# Designing a minibinder against HypA

The target is the bacterial hydrogenase maturation factor HypA.

Target sequence: MSLAMNIVEIATQNGLAENAGKINMVELEIGSLAGVMVEALTFCFEAATKGTLAEGAALQINDVQAKAKCTKCGTLFFIQSHFDDCPDCGNPAAEIIQGMDLKIISITVDE

Starting binder sequence: PSREEVRRLVEELRERAERLYEEHGGRSERKYFAFVKAINVADNLEFALTLEGLTEEEKERMADLARRGLREVQ

Predicted starting complex, target first:
Amino acid sequence: MSLAMNIVEIATQNGLAENAGKINMVELEIGSLAGVMVEALTFCFEAATKGTLAEGAALQINDVQAKAKCTKCGTLFFIQSHFDDCPDCGNPAAEIIQGMDLKIISITVDE
Amino acid sequence: PSREEVRRLVEELRERAERLYEEHGGRSERKYFAFVKAINVADNLEFALTLEGLTEEEKERMADLARRGLREVQ
Repeated sequence: MSLAMNIVEIATQNGLAENAGKINMVELEIGSLAGVMVEALTFCFEAATKGTLAEGAALQINDVQAKAKCTKCGTLFFIQSHFDDCPDCGNPAAEIIQGMDLKIISITVDE
Repeated sequence: PSREEVRRLVEELRERAERLYEEHGGRSERKYFAFVKAINVADNLEFALTLEGLTEEEKERMADLARRGLREVQ
């Protein structure tokens, strides 16, 4: 199942639970290392919403820069790839603590 | 592009992504990440190909996205 279909399904379930007639906006948080091509997601979200409560809904995307903790010295740093070395000690092993996920942050519905 | 041309591009994208993973993905984080990105694109485009009434503009965008995904797994 595609990310776009999952997002529409979750938004629709929440809208129905709120007795909404229409979903106007879905706010996402997408990590820089989540492995998401935003343009493909946006295209498919528009397609997946046809015939649902979310048809025509705006997709608001907030970028989250990945952050890591060095496994040797404990330094927190923003990481650009899975392979960056610690900027303080040069250690190649870092634990990524944010920026690897796609999250639904909020859904705006009809009043 | 025709719907069949787009389908072939998406099939090629999935095949190359899976080959990348099979050969190196478990031993290279870079190649695993490329695989994840490409698979996410393939999944989205495969869903879109199940829809009827794709416009010529939409098919052009899908082909472009598939080609961009293919560049991720080179």

All structures and binding effects described here are model predictions, not experimental findings.

## Target F83 and the binder's third helix

By your best estimate, does E29Q strengthen, weaken or preserve binding? It is predicted to preserve it. In the binder's second helix, E29 rests against target F83, while Q29 leans toward target H82 instead. The negative charge seems dispensable here. The parent sequence, meaning the best design so far, remains the starting binder.

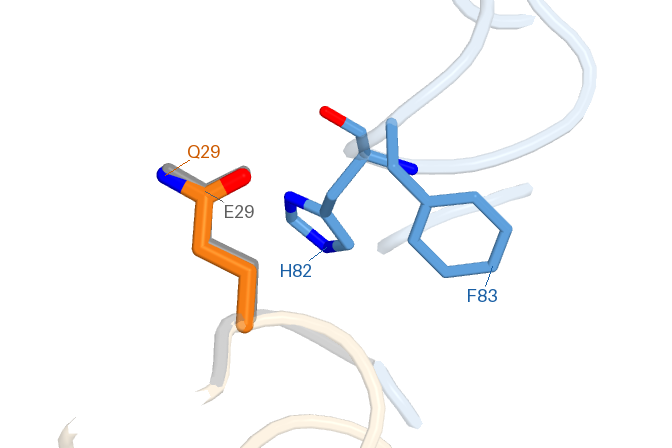
E29Q near target H82 and F83, with the old side chain in gray, the new one in orange and target residues in blue. Throughout, dashed lines are the polar contacts of just the one model drawn; the text counts only contacts that most of the models share.

How does binding shift, if at all, with R61W? It shifts sharply downward in the prediction, and the change is dropped. R61, in the binder's third helix, lies against target F43. With tryptophan there, the complex cannot be modelled with confidence, so the new contacts are unknown. A rigid, bulky ring may fit poorly where a flexible, charged chain sits comfortably.

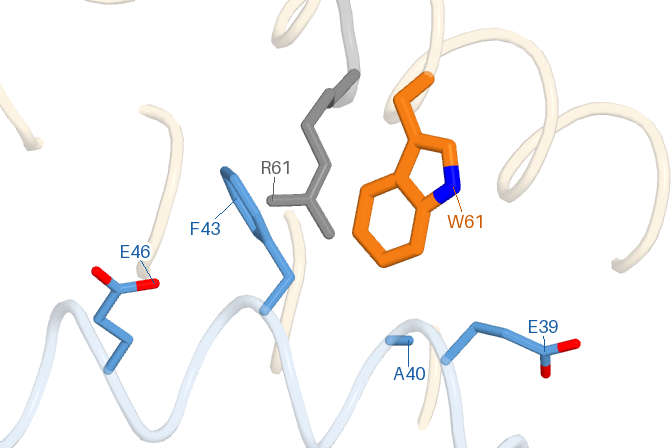
R61W with target E39, A40, F43 and E46.

What effect does G69D have on binding? The predicted effect is strongly unfavourable, so glycine stays. G69, farther along the third helix, only grazes target M37, and the aspartate variant has no reliable placement on the target. Glycine may leave room for a close approach, which a charged side chain beside the nonpolar methionine would obstruct.

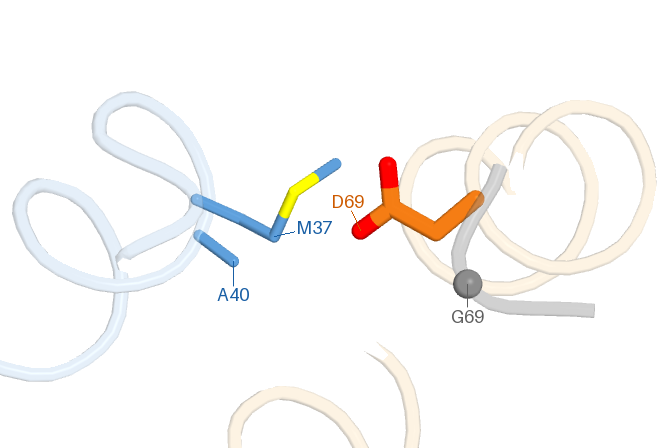
G69D with target M37 and A40.

## The binder's second helix

Does A48V make the binder bind better? Yes, predicted binding goes up. A48 scarcely reaches target F43 and C44, whereas valine sits against both and also meets target A47. Its extra methyl groups probably fill spare hydrophobic space.

Nearby, binder N44 gains hydrogen bonds to the backbone of target L3 and A4, and binder L45 reaches target F43, although binder R68 loses contact with target M37. A48V joins the parent sequence.

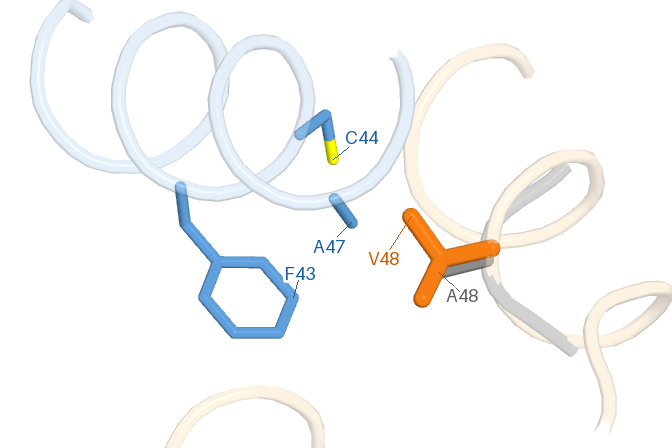
A48V with target F43, C44 and A47.

Would you expect F33Y to strengthen, weaken or preserve binding? It preserves it, by the model's estimate. Both rings lie against target L33, G35 and H82, and elsewhere binder R68 returns to target M37. The added hydroxyl finds no hydrogen bond to the target, which suggests that the ring does the work. The parent sequence keeps F33.

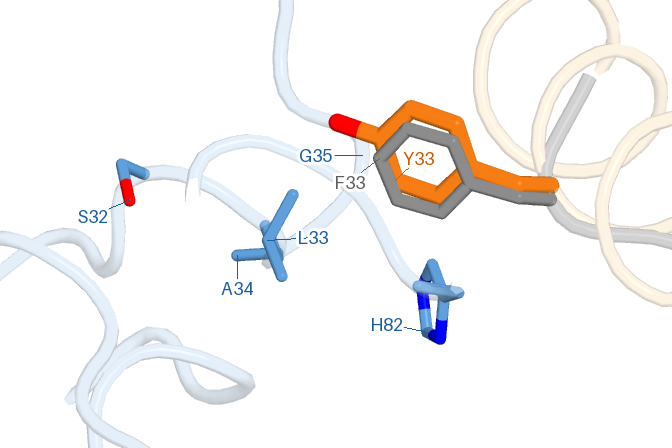
F33Y with target S32, L33, A34, G35 and H82.

## Around target F43

Which way does binding move, if at all, with E58S? Predicted binding hardly moves, and the change is not kept. E58, in the binder's third helix, touches target F43 and forms a salt bridge with target K50. Serine retains the first contact and gives up the second.

Elsewhere, binder F47 gains target C44, binder R68 regains target M37, and binder N44 loses its hydrogen bond to target L3. The salt bridge appears not to be essential, perhaps because water competes for both charges.

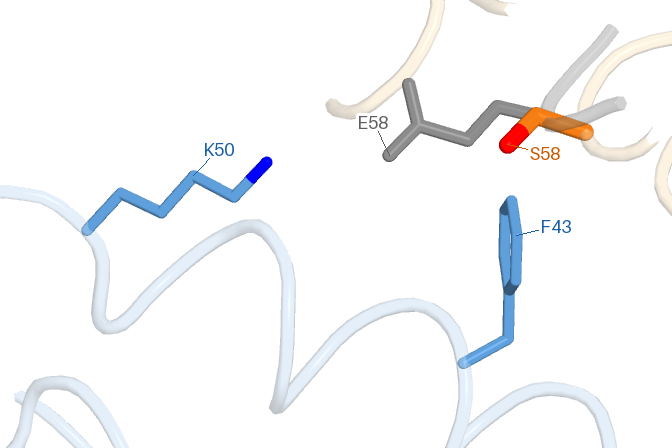
E58S with target F43 and K50.

How would you characterise the effect of L65Q? It is very unfavourable: predicted binding suffers badly, and leucine stays. From the third helix, L65 covers target E39, A40 and F43. The glutamine variant yields no trustworthy model of the complex. A likely reason is that an amide is costly to bury against alanine and phenylalanine, whose side chains offer it no hydrogen-bonding partner.

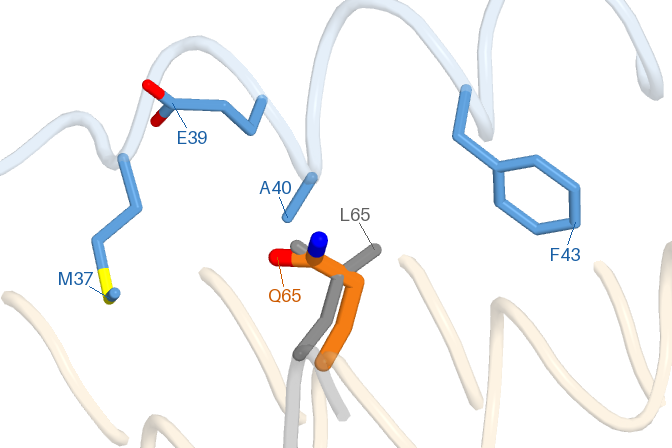
L65Q with target M37, E39, A40 and F43.

Is binding any better with E58K? No, it is predicted to be far worse, and the change is discarded. Lysine still touches target F43, and binder R68 regains target M37, but the salt bridge to target K50 is gone. Serine loses that bridge without harm, so its absence is not a sufficient explanation. Placing a positive charge near target K50 may add repulsion.

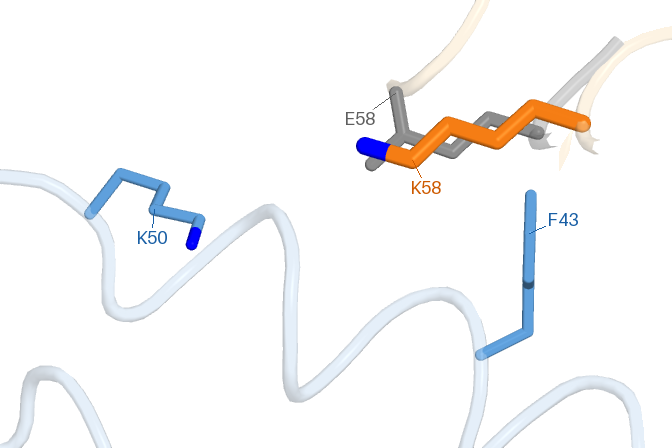
E58K with target F43 and K50.

What is your estimate for R61K: stronger, weaker or preserved binding? Preserved, according to the prediction. In the current parent sequence, R61 lies against target F43 and forms a salt bridge with target E46. Lysine keeps the F43 contact but pairs with target E39 instead, while binder L45 slips off target F43.

Unlike tryptophan, both residues are flexible and positive, which seems to suit an aromatic ring flanked by acids. R61 is retained.

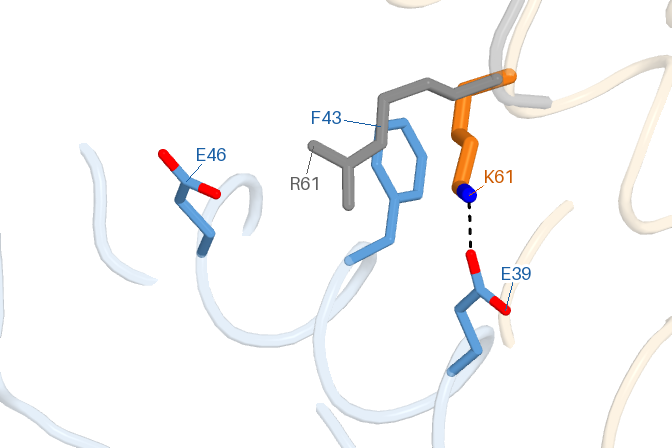
R61K with target E39, F43 and E46.

Does binding shift with L65D, and in which direction? It shifts steeply downward in the model, so the change is set aside. Leucine's contacts with target E39, A40 and F43 give way to a complex too uncertain to interpret. As with glutamine, a polar group probably suits this patch poorly, and aspartate may also be repelled by target E39.

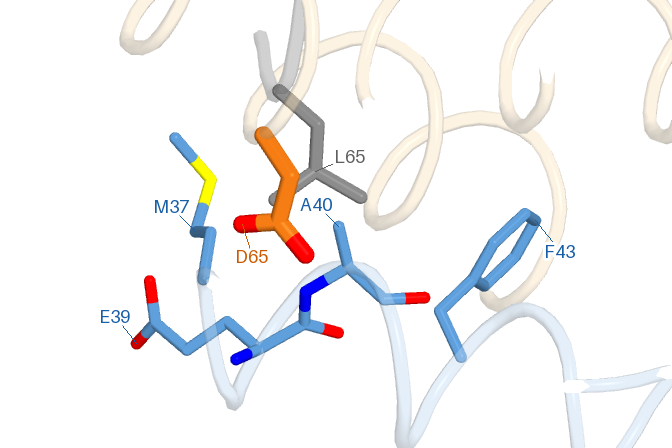
L65D, laid onto the earlier design's pose, with target M37, E39, A40 and F43.

What does L65F do to binding? The effect is favourable: predicted binding improves. Phenylalanine keeps leucine's contacts with target E39, A40 and F43 and extends to target M37. Binder R68 also settles against target M37, while binder V41 loses target A40 and binder L45 loses target F43.

Taken with the two polar variants, this suggests that the site rewards hydrophobic coverage and has room for a broad ring. L65F is carried forward alongside A48V.

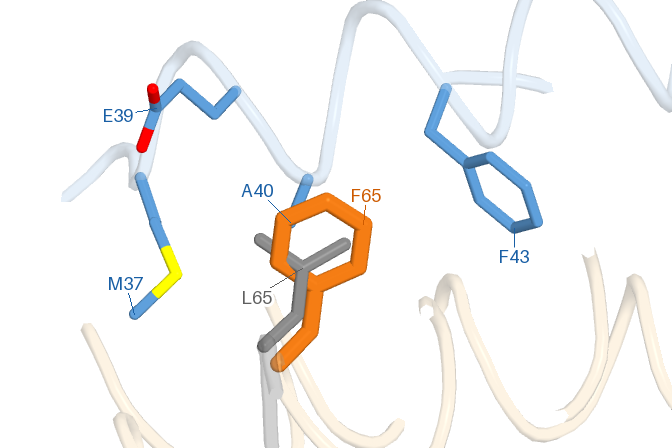
L65F with target M37, E39, A40 and F43.

## The flanks at target F83 and K50

Does E29D improve binding? No, predicted binding stays about the same, and glutamate remains. By now binder E29 only brushes target H82 and F83, and the shorter aspartate just skims F83. Binder F33 gains target F83 but loses target L33 and G35, so this edge appears able to rearrange at little net cost.

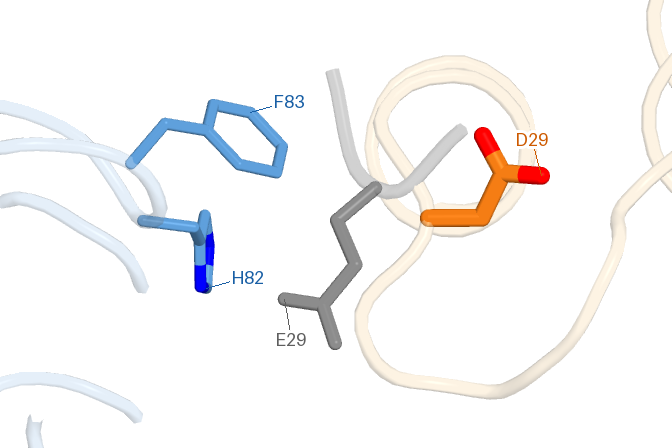
E29D with target H82 and F83.

Would you estimate that L51M strengthens, weakens or preserves binding? It is expected to preserve it, and the parent sequence is unchanged. L51, in the loop between the binder's second and third helices, touches target A47. The longer methionine also reaches target K50, but the salt bridge between that lysine and binder E58 disappears. Either nonpolar side chain seems adequate here.

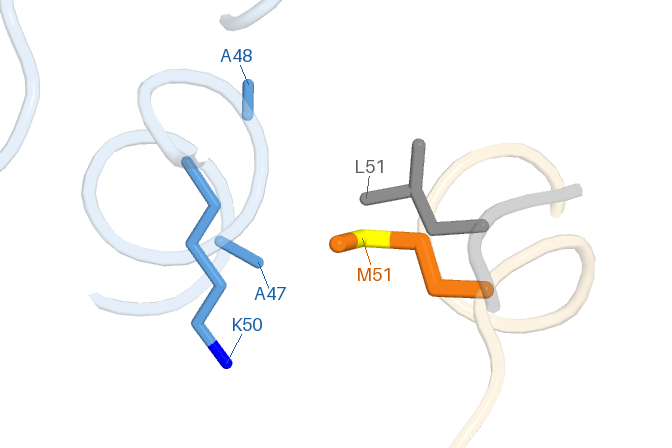
L51M with target A47, A48 and K50.

How does binding shift with E29Q, now that the parent sequence carries A48V and L65F? The prediction shows no real shift. Glutamine makes fuller contact with target H82 and F83 than glutamate's light touch, yet brings no clear benefit and is not adopted. A closer contact at the rim need not make a better design.

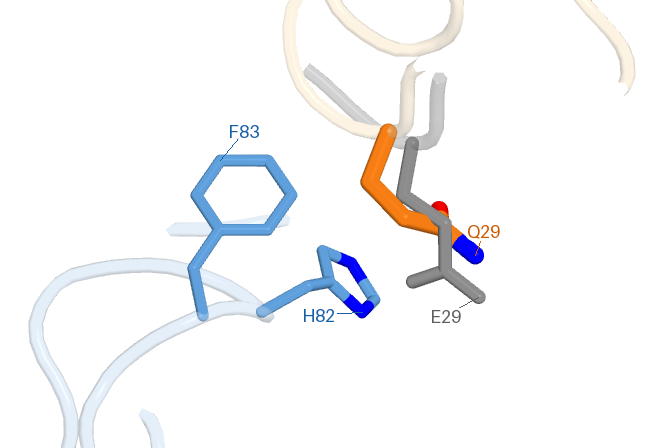
E29Q with target H82 and F83.

How would you describe the effect of E58D? It is neutral: predicted binding is essentially unaltered, and E58 stays. Aspartate keeps the negative charge and the contact with target F43, but being shorter it forms no salt bridge with target K50. Like serine, it suggests that a small polar residue is enough here.

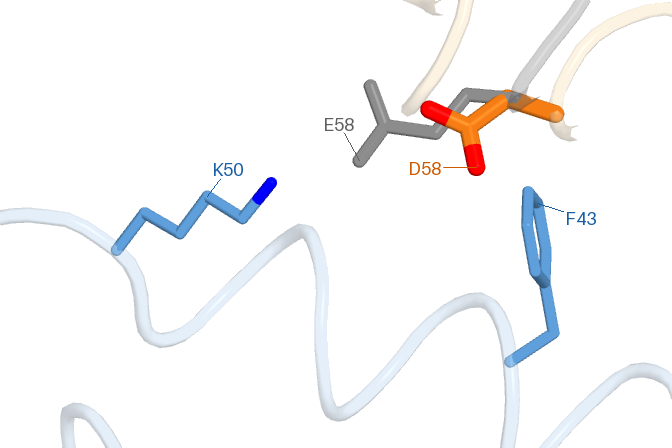
E58D with target F43 and K50.

## Target M37, F43 and the N-terminus

Does the binder do better with V41S? No, it is predicted to bind worse, so valine is kept. V41, in the second helix, nestles against target M37, which serine hardly reaches. Replacing a branched hydrocarbon with a small hydroxyl-bearing side chain probably leaves the methionine less well covered.

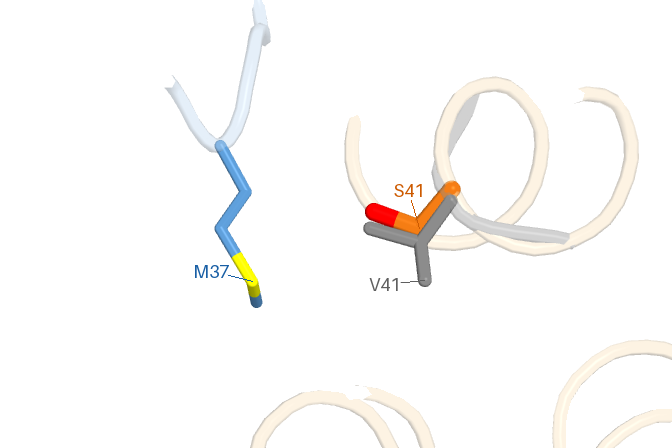
V41S with target M37.

What is your best estimate of how E58L affects binding? It weakens it greatly, by the model's estimate, and is rejected. Leucine keeps the contact with target F43 and loses the salt bridge to target K50, while binder E29 moves closer to target H82.

Serine and aspartate lose the same bridge harmlessly, so the contacts do not explain this drop. The position may simply prefer polar side chains without a positive charge.

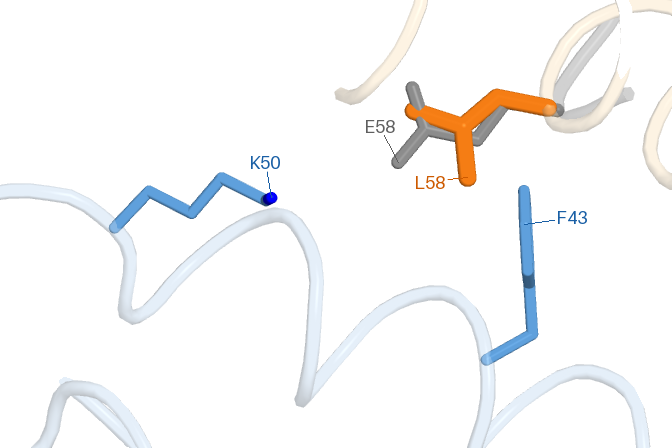
E58L with target F43 and K50.

Where does binding go with N44D? It shifts upward in the prediction, and the change is kept. In the second helix, N44 hydrogen-bonds to target S2 and to the backbone of target L3 and A4, and touches target C44. Aspartate keeps all of these and also presses against target L3, while binder E29 gains contact with target H82.

Target L3 and A4 begin a helix, where backbone NH groups are typically exposed and carry partial positive charge. A carboxylate probably accepts their hydrogen bonds more strongly than a neutral amide does.

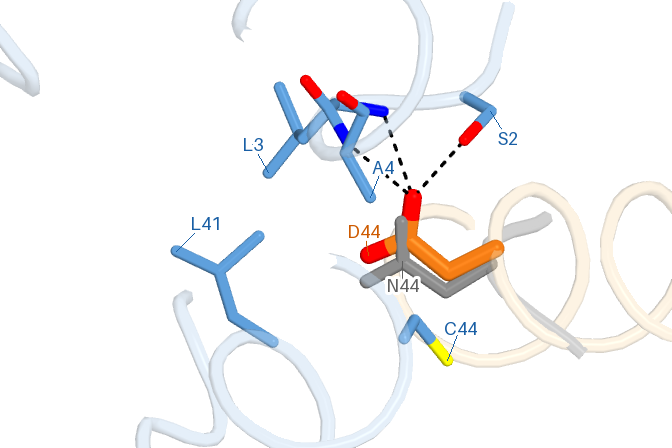
N44D with target S2, L3, A4, L41 and C44.

## The resulting complex

The best design combines N44D, A48V and L65F. It is predicted to bind far better than the starting binder, and its interface is modelled with confidence.

Final binder sequence: PSREEVRRLVEELRERAERLYEEHGGRSERKYFAFVKAINVADDLEFVLTLEGLTEEEKERMADFARRGLREVQ

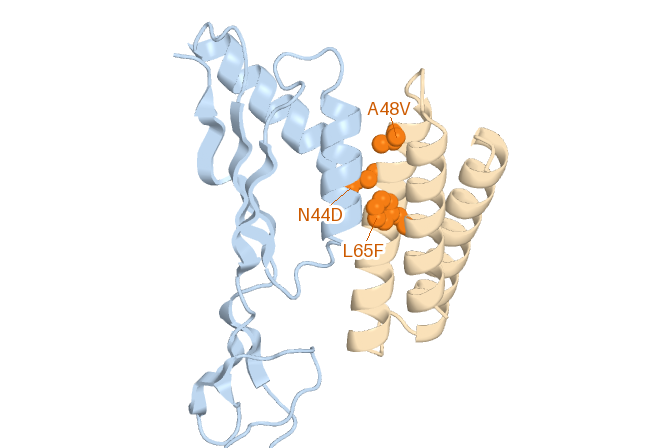
The whole final complex, with the target in pale blue, the binder in pale orange and the side chains that differ from the start as orange spheres.

## What HypA wants from a binder

The predictions favour hydrophobic coverage of target M37, A40, F43, C44 and A47. On the binder, that means phenylalanine at 65, valine over alanine at 48, and a nonpolar residue such as valine at 41. They also favour aspartate at binder position 44, facing the start of the target's first helix.

Binder position 61 accepts a flexible positive side chain, 58 an acidic or small polar one, 33 phenylalanine or tyrosine, and 51 leucine or methionine. Position 29 tolerates both polar replacements tried. Binder R30, K37, N40, D43, F47, M62 and R68 also contact the target, but they are never varied, so their preferences remain open.

The changes to avoid, according to the predictions, are polar residues at binder position 65, serine at 41, tryptophan at 61, lysine or leucine at 58, and aspartate in place of the glycine at 69.